# Designing an antibody Fv against a Bacteroidales HEPN domain-containing protein

Target, a HEPN domain-containing protein from Bacteroidales: MTDEERRALVSLRLQNAKDTLIELPVLIEHGFWNTTVSRMYYACYYAVAALLLKHGICVKTHSGIRQAFSKEFVLTGQIDKEQSKFYSNLYANRQSGDYDDFIMMNEDKVRELYPKAVVFIDIIERLINEDL

Starting Fv, numbered sequentially along its heavy (H:) and light (L:) chains: VH: QVQLVQSGAEVKKPGASVKVSCKASGYTFTDEDINWMRQAPGQGLEWMGWIDPEKGETTYADKFQGRVTFTLDTSISTAYMELSRLRSDDTAVYYCARYGWLTLGFDYWGQGTLVTVSS VL: DVVMTQSPLSLPVTLGQPASISCRSSQSRGGTSSLLLLHWYLQKPGQSPQLLIYLVPIRLSGVPDRFSGSGSGTDFTLKISRVEAEDVGVYYCMQTLEDSITFGQGTKLEIK

In silico complex, binder last:
């Protein structure tokens, strides 16, 4: 992959994250709680994948991306531990919600998670856009 | 249907205190932070701070730290802002506003309370 | 301290013509790493401010589609494609940080 191709893919993944994030208010207004949390996770996942790719880290699994994110950005202090806890919580909720054994999401859970997802993606976008 | 209704205009002398009320309706009062802003005549908006009605936690803007106090009466869904040691440059319209969890902004505002501080 | 700088501060516009308002935020302070999420408010004469655009570019329900917000990083723009008489008032950008909220100085839009 050339540097130009990598920059284009980073930009595309970050845009996917933001496009997914702005879907959430509509889902929330219609009371689609499980779908909201699932889309919220994917929004954050796309943002983290974009950040990792910018730094030359190409990982294909959800678990690998979470581990690389922790190693490269959280343990180094570039991203606050509260953000790491949030992403891990979303990752765990995806595990529960993606199987046939439903854990029902509700408005209270979405209310807790949604503002944190907006802040998380905003922080990731800033790190991607820094001149490094 | 969400509504914030503030107390009426006040005239105060320098050195006094004023307490402005903000009664909320149309939503669960403890769900959303209440913010306070002011606007001096002909001037822009200035944020004063917020209160979390669920936990009672407050954050005050540096300019007002030590002079402003936010309180609540959750039994009547009402927030209060008290500003002490008033000066003539505290003359302003004071607003309460709800910090909406979906918008992450001030989606509903009170009608404003004019506080006039004059000798 | 984060500063929100609006331009222009006064904007006379002919009815039916486009209008554009800029908002720039200063850099965050050292030791605090957060990006600013931007909102736009309109305060019509004699009224409380009202939210127009949140989390740029999202229009609040009921806001006409002639209003649009754009921008990234520290530079944001509110556009009105065709100004109507009801659009008169003072426009404010606002940003949030974890424990702080800052408004721009305001842009007074008038019909000339």
């Amino acid at each position: 992959m050339t540097d130009e191709e990598r920059r284009a893919l980073v930009s595309l993944r970050l845009q996917n994250a933001k496009d997914t994030l702005i879907e959430l208010p509509v889902l929330i207004e219609h009371g689609f709680w499980n779908t909201t949390v699932s889309r919220m996770y994917y929004a954050c996942y796309y943002a983290v994948a974009a950040l990792l790719l910018k730094h030359g880290i190409c990982v294909k699994t959800h678990s690998g991306i979470r581990q690389a994110f922790s190693k490269e950005f959280v343990l180094t202090g570039q991203i606050d531990k509260e953000q790491s806890k949030f992403y891990s919580n979303l990752y765990a909720n995806r595990q529960s919600g993606d199987y046939d054994d439903f854990i029902m999401m509700n408005e209270d859970k979405v209310r807790e998670l949604y503002p944190k997802a907006v802040v998380f993606i905003d922080i990731i976008e800033r790190l991607i856009n820094e001149d490094l | 249907q969400v509504q914030l209704v503030q107390s009426g205009a006040e005239v105060k002398k320098p050195g006094a205190s004023v307490k402005v009320s903000c009664k909320a309706s149309g939503y669960t009062f403890t769900d959303e932070d209440i913010n306070w802003m002011r606007q001096a005549p002909g001037q822009g908006l200035e944020w004063m701070g917020w209160i979390d009605p669920e936990k009672g936690e407050t954050t005050y803007a540096d300019k007002f730290q030590g002079r402003v106090t936010f309180t609540l009466d959750t039994s009547i869904s009402t927030a209060y802002m008290e500003l002490s040691r008033l000066r003539s440059d505290d003359t302003a319209v004071y607003y309460c506003a709800r910090y909406g969890w979906l918008t992450l902004g001030f989606d509903y505002w009170g009608q404003g309370t004019l506080v006039t501080v004059s000798s | 301290d984060v500063v929100m700088t609006q331009s222009p501060l006064s904007l006379p516009v002919t009815l039916g013509q486009p209008a554009s308002i800029s908002c720039r935020s200063s850099q965050s302070r050292g030791g605090t790493s957060s990006l600013l999420l931007l909102h736009w408010y309109l305060q019509k004469p004699g009224q409380s401010p009202q939210l127009l655009i949140y989390l740029v570019p999202i229009r609040l329900s009921g806001v006409p589609d002639r209003f649009s917000g754009s921008g990234s990083g520290t530079d944001f723009t509110l556009k009105i494609s065709r100004v109507e008489a009801e659009d008169v008032g003072v426009y404010y950008c606002m940003q949030t940080l974890e424990d702080s909220i800052t408004f721009g100085q305001g842009t007074k839009l008038e019909i000339k």

Every structure and binding outcome here comes from calculation, with no experimental measurement behind it.

## L:L36N

What does asparagine do in place of L:Leu36 in CDR-L1?

Prediction: L:L36N ranks about the same as the starting design, which remains the reference for comparison. Leucine only grazes target Asp122, whereas asparagine makes a backbone hydrogen bond with it. L:Pro57 also gains packing against target Ile22, but these additions bring no clear advantage.

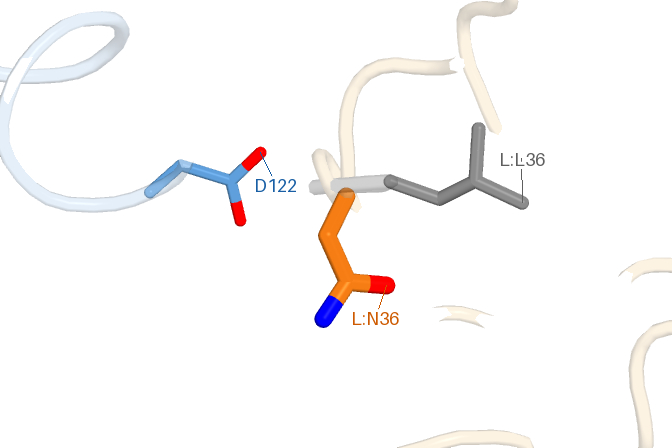
L:L36N beside target Asp122, with the old side chain gray, the new one orange and the target blue. Here and below, any dashes link polar atoms that lie close in one sampled model; only those that persist from model to model count as bonds in the text.

## L:Y54D

How does aspartate compare with the framework residue L:Tyr54?

Prediction: L:Y54D is strongly disfavored by the calculation and is dropped. Tyrosine only brushes target Pro25, yet the variant cannot be placed reliably on the target. The ring may also support neighboring binder loops, since so light a contact hardly explains the loss.

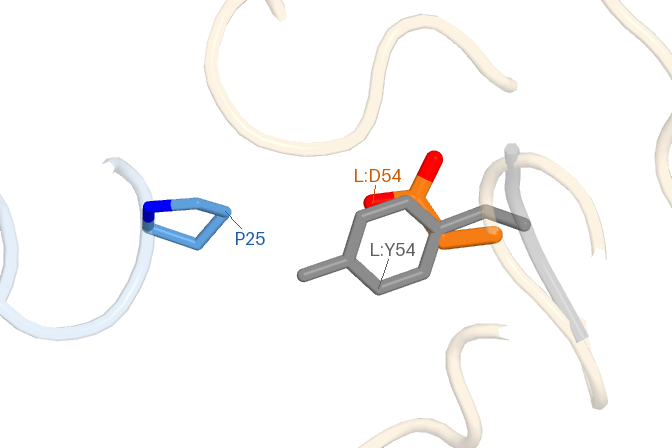
L:Y54D overlaid on the reference pose near target Pro25.

## H:L102V

What happens when H:Leu102 in CDR-H3 becomes valine?

Prediction: H:L102V is predicted to bind more tightly and becomes the reference. Leucine lies against target Pro25, Ile28 and Tyr114. Valine keeps only the Pro25 packing and the backbone hydrogen bond to Tyr114. Meanwhile, H:Leu104 settles against Tyr114, and H:Asp31 loses its packing with target Arg111. The shorter hydrophobic side chain may let the loop seat more comfortably.

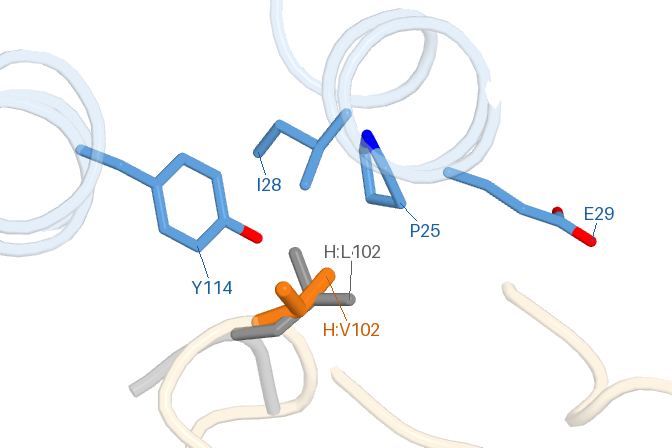
H:L102V with target Pro25, Ile28, Glu29 and Tyr114.

## L:L35S

What follows from replacing L:Leu35 in CDR-L1 with serine?

Prediction: L:L35S ranks better and joins H:L102V in the reference. Leucine has no stable target contact at this stage. Serine makes a backbone hydrogen bond with target Asp122 and a hydrogen bond to Glu125, while L:Pro57 comes against target Ile22. A small hydroxyl-bearing residue probably suits this acidic patch better than a hydrocarbon does.

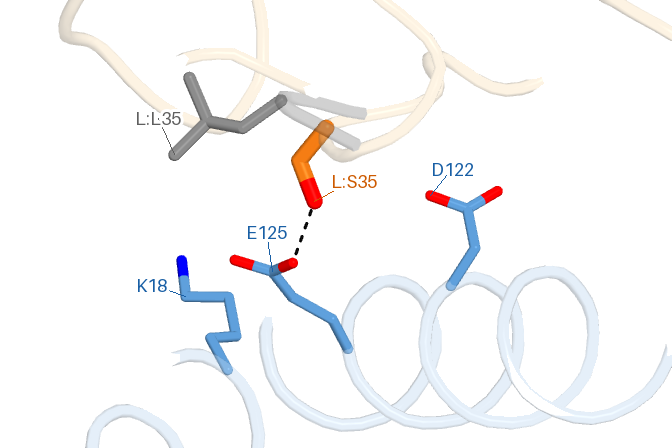
L:L35S with target Lys18, Asp122 and Glu125.

## H:D31I

How does isoleucine fare in place of H:Asp31 in CDR-H1?

Prediction: H:D31I is predicted to bind more weakly, so aspartate stays. A backbone hydrogen bond to target Arg111 gives way to packing against that arginine, and L:Pro57 loses contact with target Ile22. In this setting, the new packing may not repay those losses.

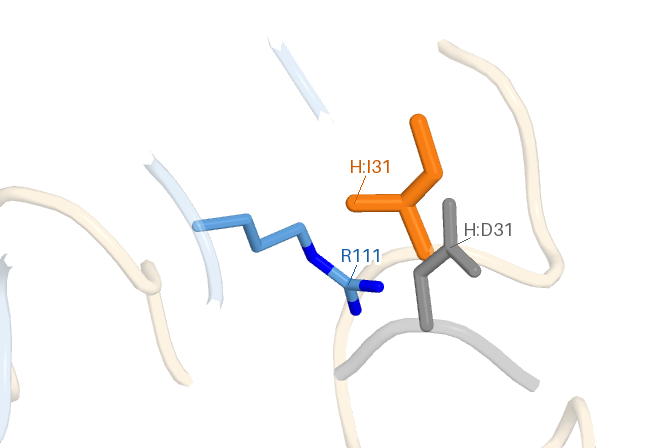
H:D31I beside target Arg111.

## H:W101M

What if methionine replaces H:Trp101 in CDR-H3?

Prediction: H:W101M ranks far worse and is discarded. Tryptophan nestles against target Ile28, Val110, Arg111 and Tyr114, while the variant yields no dependable model of the complex. Methionine is also hydrophobic, but its thin, flexible chain probably cannot cover the surface that the rigid indole spans.

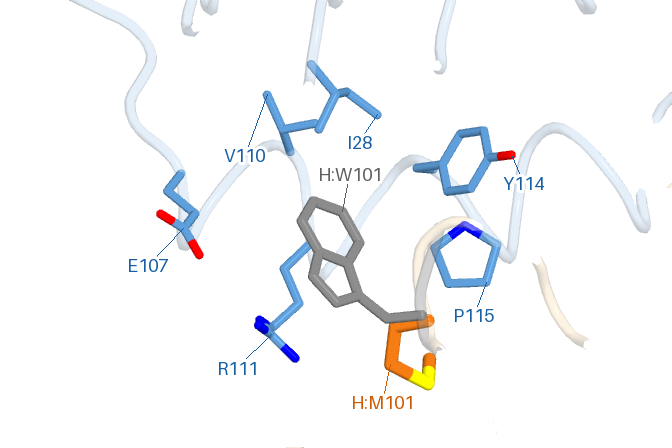
H:W101M overlaid on the reference pose among target Ile28, Val110, Arg111 and Tyr114.

## L:Y54N

What does asparagine do at the framework position L:Tyr54?

Prediction: With L:Y54N, predicted binding is much weaker, and the reference stands. Tyrosine now rests against target Pro25, and the variant's placement is uncertain. Neutral asparagine fares poorly just as aspartate does, which suggests that the problem is the loss of tyrosine rather than charge alone.

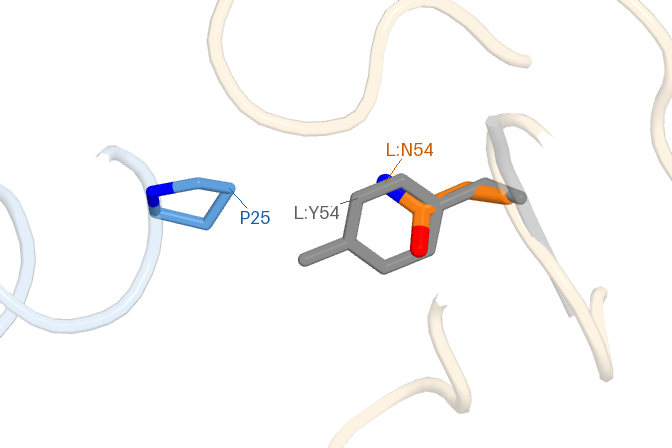
L:Y54N superimposed on the reference pose beside target Pro25.

## L:S34K

What is the effect of lysine in place of L:Ser34 in CDR-L1?

Prediction: The calculation strongly disfavors L:S34K, so serine is kept. Serine hydrogen-bonds to target Asp122, whereas no convincing arrangement emerges with lysine. Although a positive charge could complement this acidic surface, the long side chain may not fit where serine does.

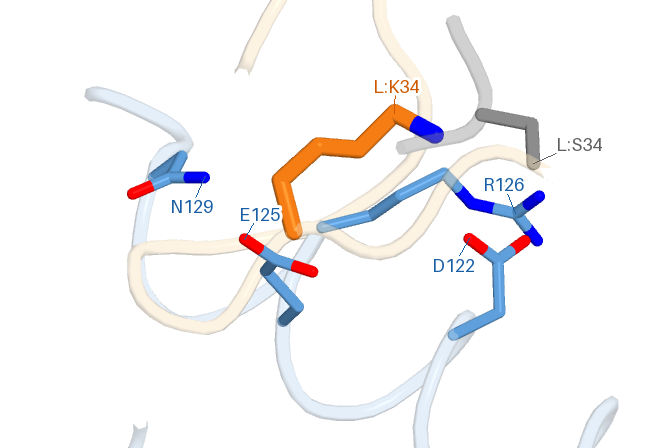
L:S34K overlaid on the reference pose near target Asp122, Glu125, Arg126 and Asn129.

## H:D31Y+H:E32D+H:E54K

What happens when tyrosine and aspartate enter CDR-H1 together with lysine in CDR-H2?

Prediction: H:D31Y+H:E32D+H:E54K is favored by the calculation, and all three mutations pass into the reference. H:Tyr31 lies against target Arg111, replacing aspartate's backbone hydrogen bond. The salt bridge from H:Glu32 to Arg111 disappears, with H:Asp32 making no lasting contact. H:Lys54 brings a positive charge near the same arginine, where glutamate had no steady partner.

The charge changes look unhelpful, so the contacts do not readily explain the gain. An aromatic ring against arginine may compensate, but no variant isolates its contribution.

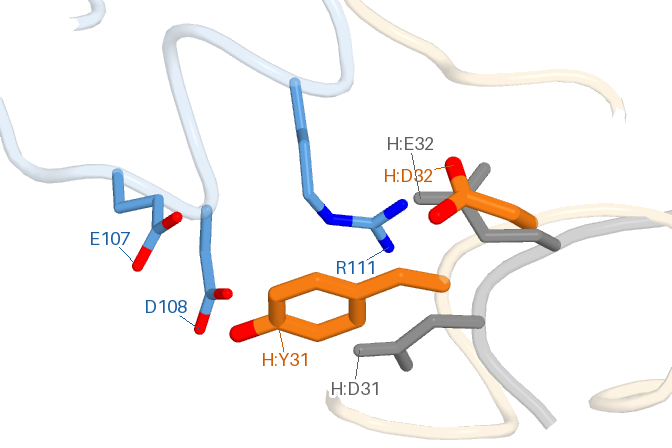
H:D31Y and H:E32D with target Glu107, Asp108 and Arg111.

## L:T32S+L:P57S+L:I101A

How do serines in CDR-L1 and CDR-L2 combine with alanine in CDR-L3?

Prediction: L:T32S+L:P57S+L:I101A ranks roughly level with the reference and is not adopted. L:Ser32 hydrogen-bonds to target Arg126, which threonine only skims. L:Ser57 gives up proline's packing against target Ile22, and neither L:Ile101 nor L:Ala101 steadily engages the target.

Elsewhere, L:Ser33 gains a backbone hydrogen bond to Arg126, H:Asp32 forms a salt bridge with target Arg111, and H:Lys54 no longer sits near Arg111. The polar gains and lost packing may cancel.

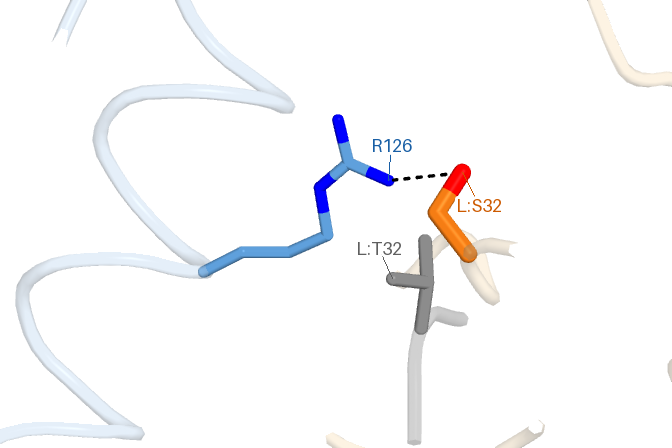
L:T32S beside target Arg126.

## L:I58F

How does phenylalanine compare with L:Ile58 in CDR-L2?

Prediction: L:I58F is predicted to bind far more weakly and is set aside. Isoleucine sits against target Ile22, but phenylalanine meets target Pro25 instead, and L:Leu37 loses its packing with target Val118. The larger ring probably disturbs the fit beyond its own position.

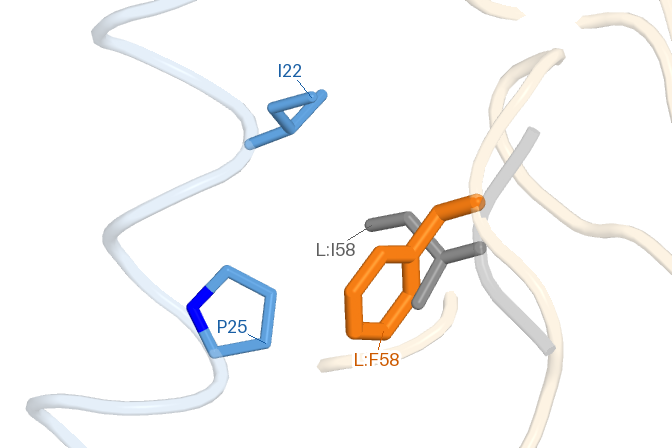
L:I58F with target Ile22 and Pro25.

## L:S35D+L:L36V+L:L55D

What comes of aspartate and valine in CDR-L1, plus aspartate in CDR-L2?

Prediction: L:S35D+L:L36V+L:L55D ranks far worse, leaving the reference unchanged. In the reference, L:Ser35 hydrogen-bonds with target Asp122 and Glu125, L:Leu36 lies against target Lys18, Ile121 and Asp122, and L:Leu55 lightly contacts target Tyr114 and Val118. The variant has no trustworthy pose. Repulsion from the acidic patch, reduced packing and a charge beside nonpolar residues are all plausible causes that cannot be separated here.

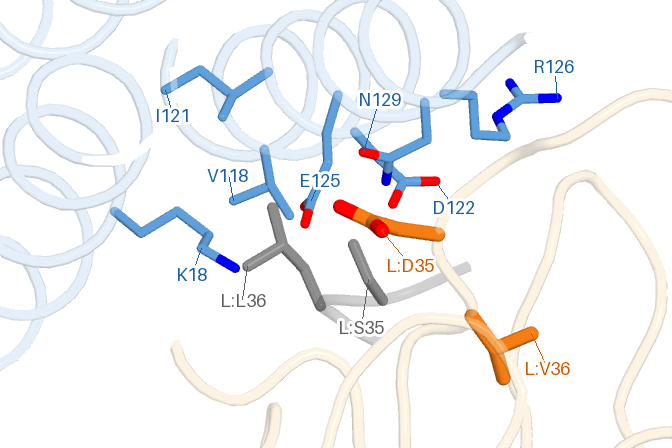
L:S35D and L:L36V overlaid on the reference pose near target Lys18, Ile121, Asp122 and Glu125.

## L:S33F+L:L36Y+L:Y54F

What if CDR-L1 receives two aromatic residues while the framework L:Tyr54 becomes phenylalanine?

Prediction: L:S33F+L:L36Y+L:Y54F is heavily disfavored by the calculation and is not kept. L:Phe33, like serine, only grazes target Arg126. L:Tyr36 trades leucine's packing against target Lys18, Ile121 and Asp122 for a backbone hydrogen bond to Asp122. L:Phe54 still meets target Pro25.

The binder also shifts. H:Tyr31 gains packing and a hydrogen bond with target Glu107, L:Leu55 settles against target Val118, and H:Lys54 leaves target Arg111. However, H:Leu104 loses its packing with target Tyr114, and L:Ser35 its hydrogen bond to target Glu125. Added bulk may drive the shift, though no single mutation can be blamed.

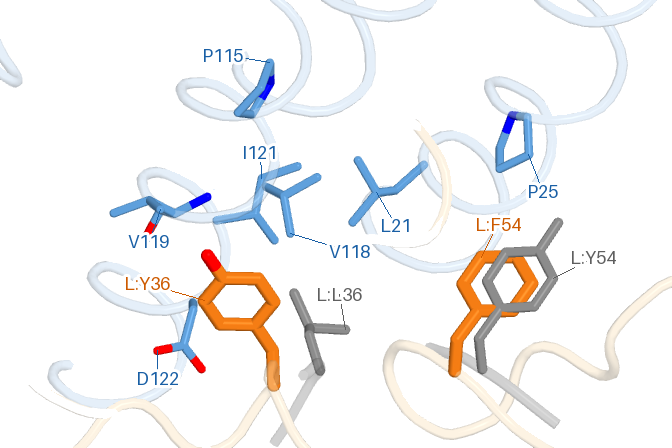
L:L36Y and L:Y54F with target Leu21, Pro25, Val118, Ile121 and Asp122.

## L:G31R

What does arginine do in place of L:Gly31 in CDR-L1?

Prediction: L:G31R leaves predicted binding essentially unchanged, and the reference keeps glycine. Neither residue holds a contact with the target, so the position probably lies outside the interface.

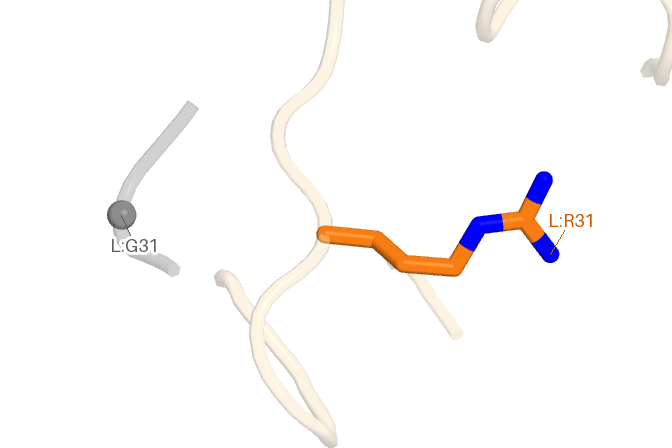
L:G31R with the reference binder laid onto the new pose, and no target residue near enough to draw.

## H:W101M on the current reference

How does methionine at H:Trp101 fare now that CDR-H1 and CDR-H2 have changed?

Prediction: H:W101M again ranks far worse and is rejected. Tryptophan still spans target Ile28, Val110, Arg111 and Tyr114, and the methionine variant again cannot be positioned with confidence. The altered loops apparently do not make up for the missing ring.

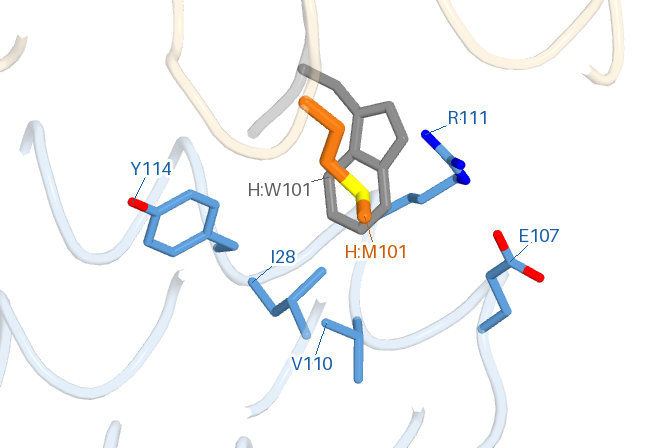
H:W101M with target Ile28, Glu107, Val110, Arg111 and Tyr114.

## The resulting design

The best design carries H:D31Y+H:E32D+H:E54K+H:L102V+L:L35S. It ranks far better than the start, and its interface is predicted with confidence.

Final sequence: VH: QVQLVQSGAEVKKPGASVKVSCKASGYTFTYDDINWMRQAPGQGLEWMGWIDPKKGETTYADKFQGRVTFTLDTSISTAYMELSRLRSDDTAVYYCARYGWVTLGFDYWGQGTLVTVSS VL: DVVMTQSPLSLPVTLGQPASISCRSSQSRGGTSSSLLLHWYLQKPGQSPQLLIYLVPIRLSGVPDRFSGSGSGTDFTLKISRVEAEDVGVYYCMQTLEDSITFGQGTKLEIK

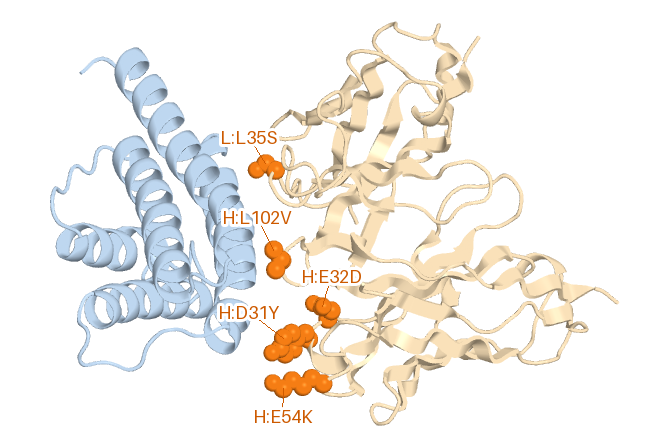
The whole final complex, with the target pale blue, the binder pale orange and side chains that differ from the start as orange spheres.

## What does this target want from a binder?

The predictions favor a closely fitted hydrophobic CDR-H3. H:Trp101 supplies a broad ring against target Ile28, Val110, Arg111 and Tyr114, compact H:Val102 meets Pro25, and H:Leu104 covers Tyr114, Pro115 and Val118. Alongside, they favor aromatic L:Tyr54 against target Pro25 and aliphatic L:Ile58 against Ile22.

At the target's acidic Asp122 and Glu125, they favor small hydrogen-bonding residues, L:Ser34 and L:Ser35. L:Leu36 adds packing, although asparagine is tolerated there in the starting design. H:Tyr31 against target Arg111 is supported only together with H:Asp32 and H:Lys54.

The calculations argue against methionine at H:Trp101, small polar replacements for L:Tyr54, lysine at L:Ser34, phenylalanine at L:Ile58 and isoleucine at H:31. They also disfavor the tested combinations that add acidic or bulky aromatic residues to the light-chain loops.